User: The target is a SnoaL-like domain-containing protein from Sphingomonadaceae.

Target sequence: MKSLSEIVSSFMGTFNVGDYEAMLEFISDTAVYIDPNGIEHKGRAAVGEALAPGFAVSDSKSHYEVTATMIDEDQSMGLVTWTLLITAPDETQSSIDGLDILHVRDGKIILKDAFCKANEIAVRQVA

Starting nanobody, numbered sequentially: QVQLVESGGGLVQAGGSLRLSCAASGRPISKYSVGWFRQAQGKEREFVATISGVGDSTYYTNSVKGRFTISRDDATNTVYLQMNSLKPEDTAIYYCAATNLFFAWLLISEGLYDYWGQGTQVTVSS

In silico complex, binder last:
Amino acid sequence: MKSLSEIVSSFMGTFNVGDYEAMLEFISDTAVYIDPNGIEHKGRAAVGEALAPGFAVSDSKSHYEVTATMIDEDQSMGLVTWTLLITAPDETQSSIDGLDILHVRDGKIILKDAFCKANEIAVRQVA
Amino acid sequence: QVQLVESGGGLVQAGGSLRLSCAASGRPISKYSVGWFRQAQGKEREFVATISGVGDSTYYTNSVKGRFTISRDDATNTVYLQMNSLKPEDTAIYYCAATNLFFAWLLISEGLYDYWGQGTQVTVSS
Repeated sequence: MKSLSEIVSSFMGTFNVGDYEAMLEFISDTAVYIDPNGIEHKGRAAVGEALAPGFAVSDSKSHYEVTATMIDEDQSMGLVTWTLLITAPDETQSSIDGLDILHVRDGKIILKDAFCKANEIAVRQVA
Repeated sequence: QVQLVESGGGLVQAGGSLRLSCAASGRPISKYSVGWFRQAQGKEREFVATISGVGDSTYYTNSVKGRFTISRDDATNTVYLQMNSLKPEDTAIYYCAATNLFFAWLLISEGLYDYWGQGTQVTVSS
């Protein structure tokens, strides 16, 4: 059985090698991905669709530089901080600092809760 | 620099359909992600749909999902928004926009789009 640390690091590694099918194998059937905009993508198919652009073969490149990993065995979760470098097809480079909170059950991701820094802070009214 | 021109807007009865076109010139549209945004009178501009320049993945705001379809035709350098089952609340000026970013979660934020068309009016009568 892979340790929680191994699951987290192997899952994050799929984004750098571009192995979409390996990424999907980490995703529980009932997983939820909450993207940096707070939009929920429920189920493996929806999660895969939402994450697919980062895995497509193209002139674009992306690379996650993991800057810290914290593991909480008791809560079965990992927190991974990263810098994402994006090289667009016109070779323009952009970077974004962010983190993922990953919850794991039975060796699979059940929640990927993503956050990133933005140039402007958005404030939303509570309904 | 890419230039974008929308067309295909007009007046339509509720339940009807329209197809909007976003014609690009200056650069191949295949180098960009293209999004549609809309602004109803007196409201902030809102995200409608996007197609990524990488892998052609699409994403839609919840209120149009299942009714609207975004597509890309690289041969004509054009992105389309097929709008079916139109409702009065779809009435707005529709803008297309382009960015060289490609992650789905970046593509719903209008502030990340660098190139904008001038808009086309869609009016859905009840």

Advisor: All structures and binding effects described here are predicted rather than measured.

User: The first trial changes binder Lys31 to Ile in CDR1, with Ser52 to Glu, Val54 to Pro and Ser57 to Gln in CDR2. Lys31 forms a salt bridge with target Asp59, Val54 rests on Ala56 and Ser58, and Ser57 meets Pro53, which Ser52 grazes. What happens?

Advisor: The result is a large predicted loss, with no reliable pose. Ile cannot form the salt bridge, and Pro may distort CDR2, but their effects cannot be separated.

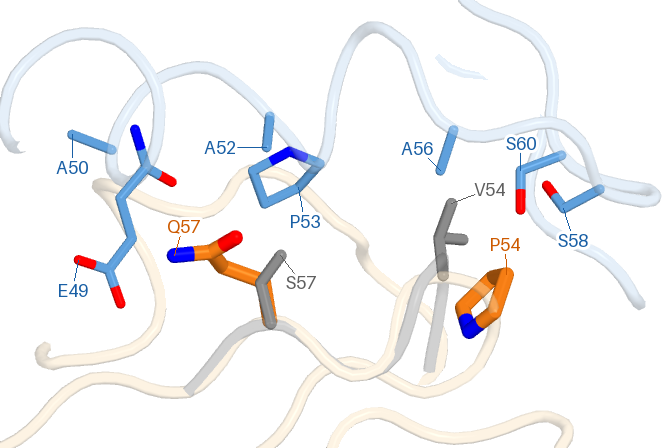
Val54 to Pro and Ser57 to Gln are overlaid on the earlier pose near target Pro53, Ala56 and Ser58, with old side chains gray, new ones orange and target residues blue. Dashes in these pictures mark polar contacts in a single prediction; only those that persist from model to model count as bonds in the text.

User: What about Asn100 to Ala in CDR3? Asn100 lies against target loop residue Ala88.

Advisor: This is computed to be favorable and becomes the best design so far. Ala100 keeps that contact, and binder Lys31 gains one with target Pro89. A small nonpolar side chain probably suits this spot better than an amide.

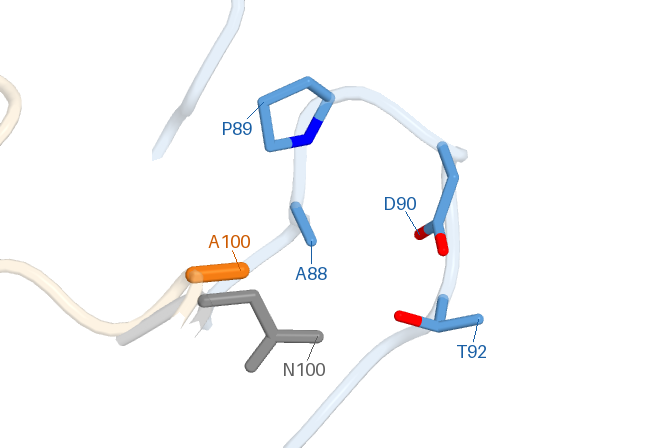
Asn100 to Ala is shown beside target Ala88 and Pro89.

User: Next come Arg27 to His, Tyr59 to Ala, Trp105 to Asn and Leu106 to Tyr. Arg27 brushes target Asp90, and Tyr59 skims the Pro53 helix. Trp105 contacts target Asp35, Pro36, Ile96 and Cys116, with a backbone hydrogen bond to Asn37, while Leu106 meets Ile96.

Advisor: The variant scores far below the best design so far and cannot be placed confidently. Losing the broad Trp105 ring is a plausible cause, though it is not isolated.

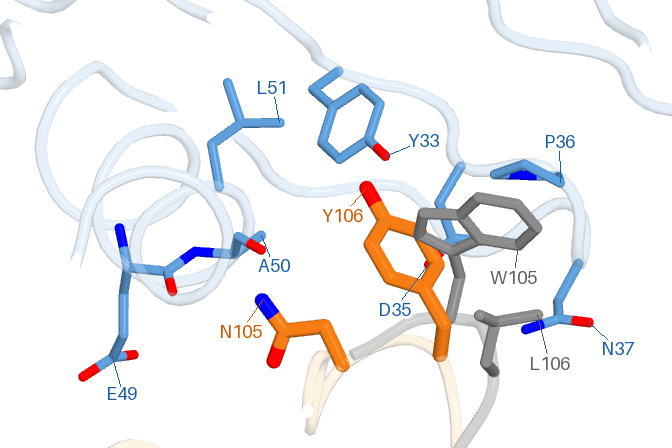
Trp105 to Asn and Leu106 to Tyr are overlaid on the earlier pose near target Asp35, Pro36 and Asn37.

User: And Val54 to Met with Ile108 to Asn? Val54 sits against target Pro53, Ala56 and Ser58, and Ile108 against Asn37.

Advisor: The pair is predicted to be strongly deleterious, leaving no dependable pose. Met may be too long for its place, or Asn too polar to replace Ile.

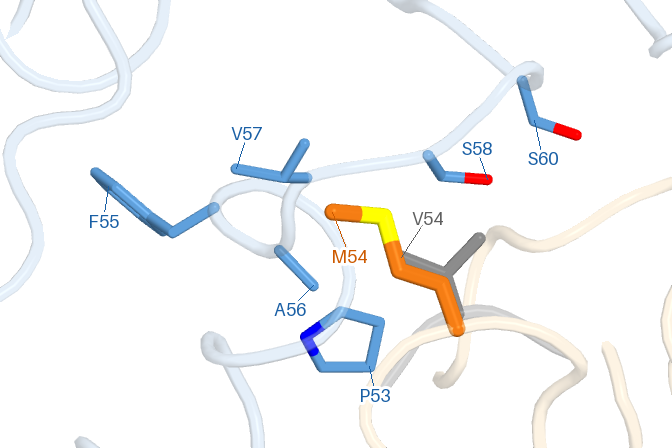
Val54 to Met is overlaid on the earlier pose near target Pro53, Ala56 and Ser58.

User: How do Lys31 to Ile, Phe103 to Val, Ala104 to Leu and Trp105 to His fare? Lys31 touches target Asp59 and Pro89, and Phe103 contacts Gly54, Ser62, Leu84 and Ile86. Ala104 grazes Ala50 and Pro53, and Trp105 spans Asp35, Pro36, Ile96 and Cys116.

Advisor: They rank far lower, and the pose is uncertain. Removing a salt bridge while shrinking two aromatic residues may cost too much at once.

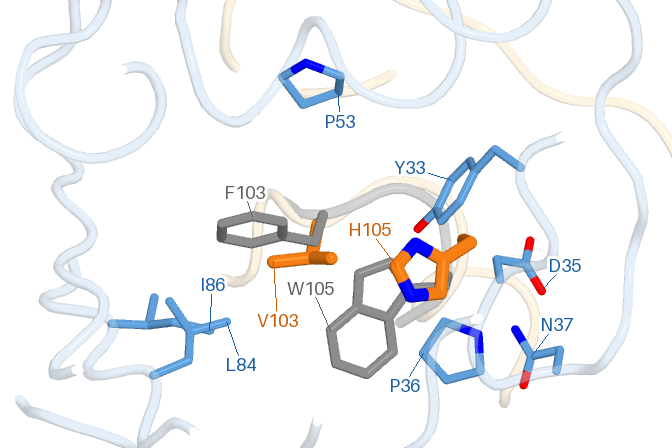
Trp105 to His and Phe103 to Val are overlaid on the earlier pose near target Asp35, Pro36, Leu84 and Ile86.

User: Consider Arg27 to Thr with Phe102 to Leu. Arg27 just reaches target Asp90, while Phe102 lies against Pro53, Ser60, Lys61 and Ile86.

Advisor: A large loss is predicted, without a trustworthy pose. Leu may not replace the flat ring against target Pro53, although the Arg27 substitution could also matter.

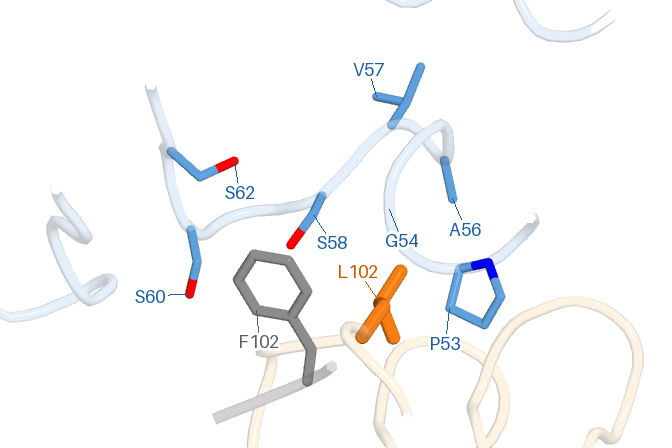
Phe102 to Leu is shown near target Pro53, Gly54 and Ser60.

User: What if Phe102 to Gly, at that same site, accompanies Gly111 to Lys? Gly111 has no lasting target contact.

Advisor: That is computed to be highly unfavorable. Gly102 only skims target Pro53 and Gly54, and Lys111 brushes Asn119. The pose shifts, breaking the Lys31 salt bridge while binder Tyr59 gains a hydrogen bond to target Asp35. The missing ring may normally hold CDR3 in place.

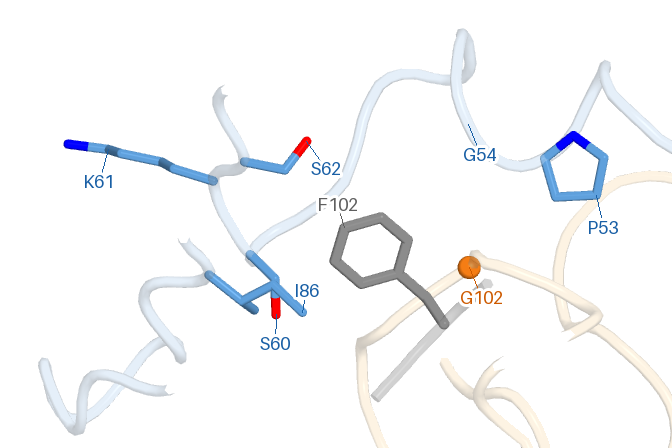
Phe102 to Gly is shown near target Pro53, Gly54 and Ile86.

User: Now take Ala104 to Leu with Leu112 to Ile. Ala104 lightly touches target Ala50 and Pro53, and Leu112 makes no steady contact.

Advisor: This brings a predicted gain, and both substitutions enter the best design so far. Leu104 extends to target Glu49, still touching lightly, while Ile112 has no steady partner. Binder Tyr59 settles against target Ile39, and Lys31 leaves Pro89. Leu may cover the helix better, but neither substitution is isolated.

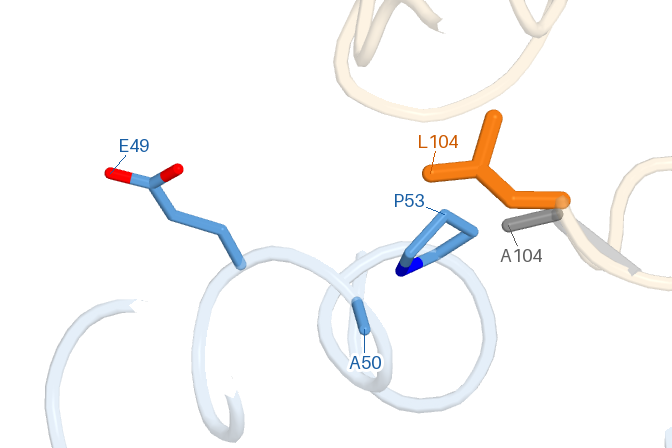
Ala104 to Leu is shown beside target Glu49, Ala50 and Pro53.

User: Another trial combines Val54 to Thr, Gly55 to Tyr, Phe102 to Trp and Leu106 to Phe. Val54 contacts target Pro53, Ala56 and Ser58, and Gly55 grazes Ala56. Phe102 meets Pro53, Ser60 and Ile86, and Leu106 meets Ile96.

Advisor: It scores far below the best design so far. Thr54 retains only target Ala56, and Tyr55 reaches Ala52. Trp102 hydrogen-bonds to the Pro53 backbone but leaves Ile86, which Phe106 picks up. The larger rings may strain the loops, though the contacts give no clear explanation.

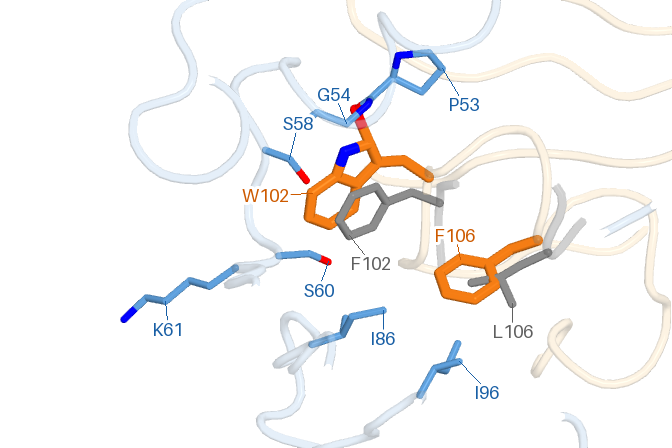
Phe102 to Trp and Leu106 to Phe are shown with target Pro53, Ile86 and Ile96.

User: What does Ser52 to Asn do alone? Ser52 now rests against target Pro53.

Advisor: It is predicted to be strongly deleterious. Asn52 only grazes target Pro53, while binder Leu104 moves against Ala50. Asn may fit poorly with these particular neighbors, but such small contact changes hardly explain the size of the loss.

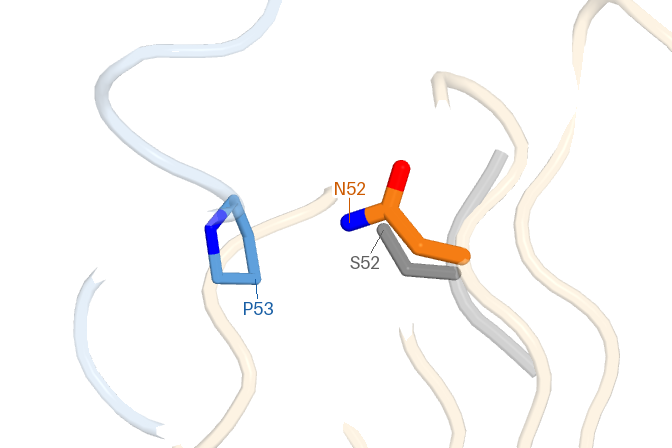
Ser52 to Asn is shown beside target Pro53.

User: And Phe103 to Ile? The ring contacts target Gly54 and the strand residues Ser62, Leu84 and Ile86.

Advisor: This is predicted to be neutral and is not kept. Ile103 lightly touches target Gly54, Ser62 and Leu84, and binder residues 54, 57 and 102 lose some packing. Perhaps in compensation, binder Arg27 forms a salt bridge with target Asp59, and Ala100 makes a backbone hydrogen bond to Ser58.

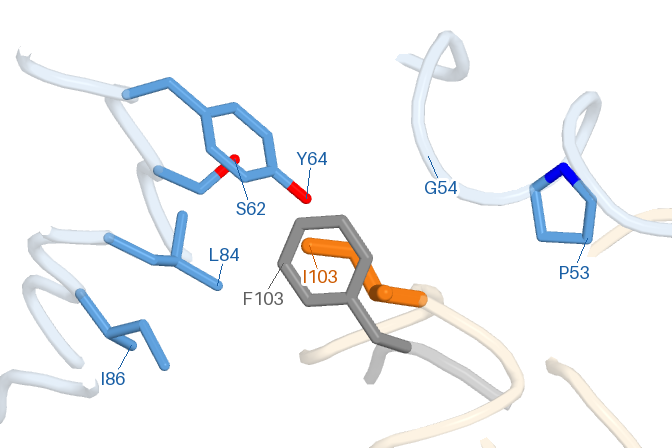
Phe103 to Ile is shown near target Gly54, Ser62, Leu84 and Ile86.

User: How about Leu104 to Val? Leu104 skims target Glu49, Ala50 and Pro53.

Advisor: Val ranks lower, with only a light touch on target Pro53 remaining. This suggests that the reach of Leu matters here, and that it contributed to the earlier predicted gain over Ala.

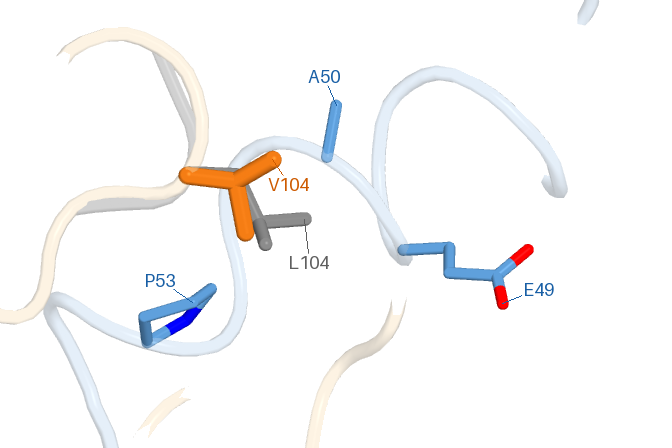
Leu104 to Val is shown beside target Glu49, Ala50 and Pro53.

User: Suppose we combine Ser52 to Ala, Tyr59 to Phe, Leu101 to Lys and Phe103 to Tyr. The old residues contact target Pro53, Ile39, Ile86 and the patch around Leu84, respectively.

Advisor: The set is computed to be very unfavorable. Ala52 keeps target Pro53, and Tyr103 hydrogen-bonds to Ser62, but Phe59 loses Ile39 and Lys101 leaves Ile86. Binder Arg27 replaces Lys31 in the salt bridge to target Asp59. A charge beside nonpolar Ile86 may be costly, though no single cause is established.

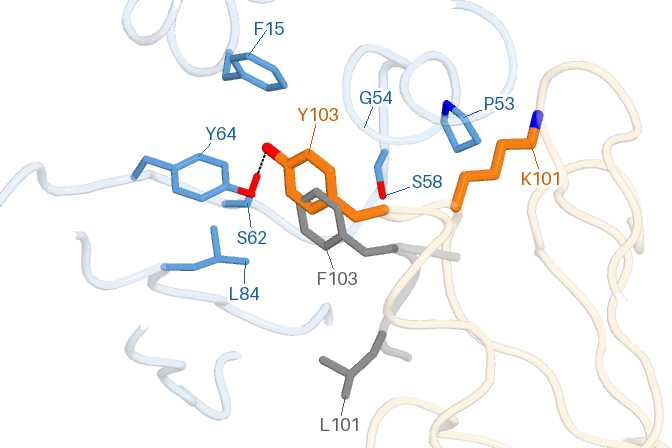
Phe103 to Tyr and Leu101 to Lys are shown near target Ser58, Ser62, Tyr64 and Leu84.

User: What about Phe102 to Ser with Trp105 to Ser? Phe102 covers target Pro53, Ser60 and Ile86, and Trp105 covers Asp35, Pro36, Ile96 and Cys116.

Advisor: The predicted loss is large, and no convincing pose emerges. Small polar side chains probably cannot replace the surface those rings bury.

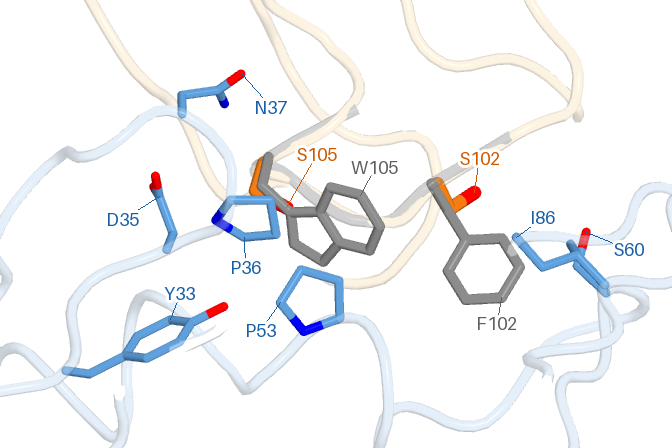
Trp105 to Ser and Phe102 to Ser are overlaid on the earlier pose near target Asp35, Pro36, Pro53 and Ile86.

User: Then take Ser52 to Asn, Leu101 to Val, Phe103 to Ile and Glu110 to Gln. Ser52 meets target Pro53, Leu101 meets Ile86, and Phe103 lies on the Leu84 patch. Glu110 has no steady contact.

Advisor: Together they are predicted to be beneficial, and all are kept. Asn52 sits against target Pro53, Val101 and Ile103 touch lightly, and Gln110 has no steady partner. As with Ile103 alone, some packing is lost while binder Arg27 pairs with target Asp59 and Ala100 bonds to Ser58. Asn52 alone was strongly unfavorable, so its effect seems to depend on context; smaller CDR3 side chains may let it settle.

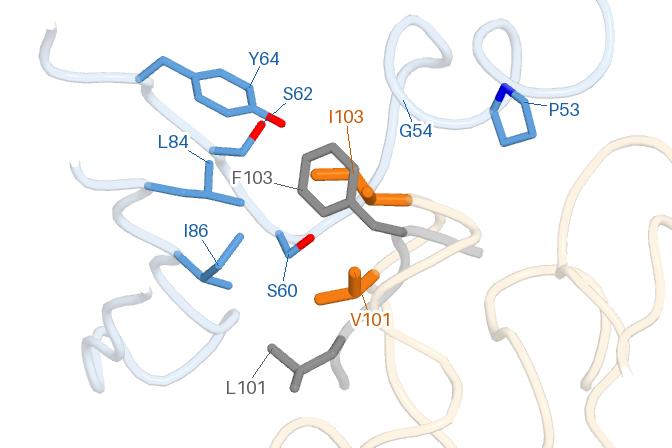
Phe103 to Ile and Leu101 to Val are shown near target Ser60, Ser62, Leu84 and Ile86.

User: Which design is best overall, and what does this target want?

Advisor: That last variant ranks far higher than the start and has a confidently predicted interface.

Its sequence is: QVQLVESGGGLVQAGGSLRLSCAASGRPISKYSVGWFRQAQGKEREFVATINGVGDSTYYTNSVKGRFTISRDDATNTVYLQMNSLKPEDTAIYYCAATAVFILWLLISQGIYDYWGQGTQVTVSS

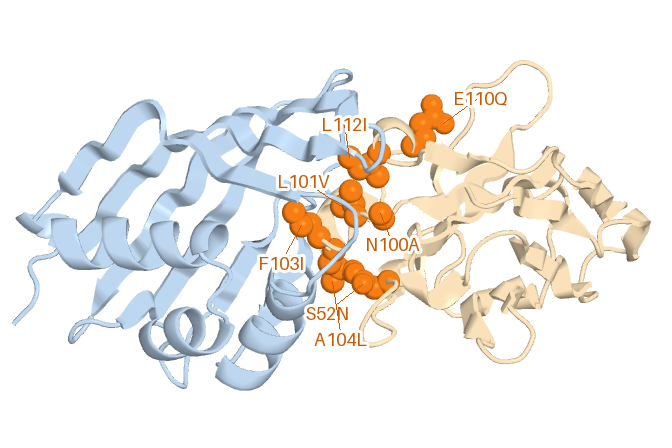
The final complex shows the target in pale blue and the binder in pale orange, with side chains that differ from the start as orange spheres.

The predictions favor an interface led by CDR3. Binder Trp105 covers target Asp35, Pro36, Trp82, Leu84 and Cys116, with a backbone hydrogen bond to Asn37, and Phe102 lies against Pro53. Every trial replacing either ring ranks far lower, though always with other substitutions present.

Around them, the predictions favor small Ala100 against the target's Ser58 to Ser60 loop, Leu over Val at 104, and nonpolar residues at 101 and 103, where no ring is required. Binder Val54, Leu106 and Ile108 supply further packing, Tyr59 hydrogen-bonds to target Asp35, and Arg27 offers a positive charge to target Asp59.

The predictions argue against shrinking the rings at 102 and 105, introducing Asn52 without its accompanying substitutions and, more tentatively, adding bulk in CDR2 or a charge at 101.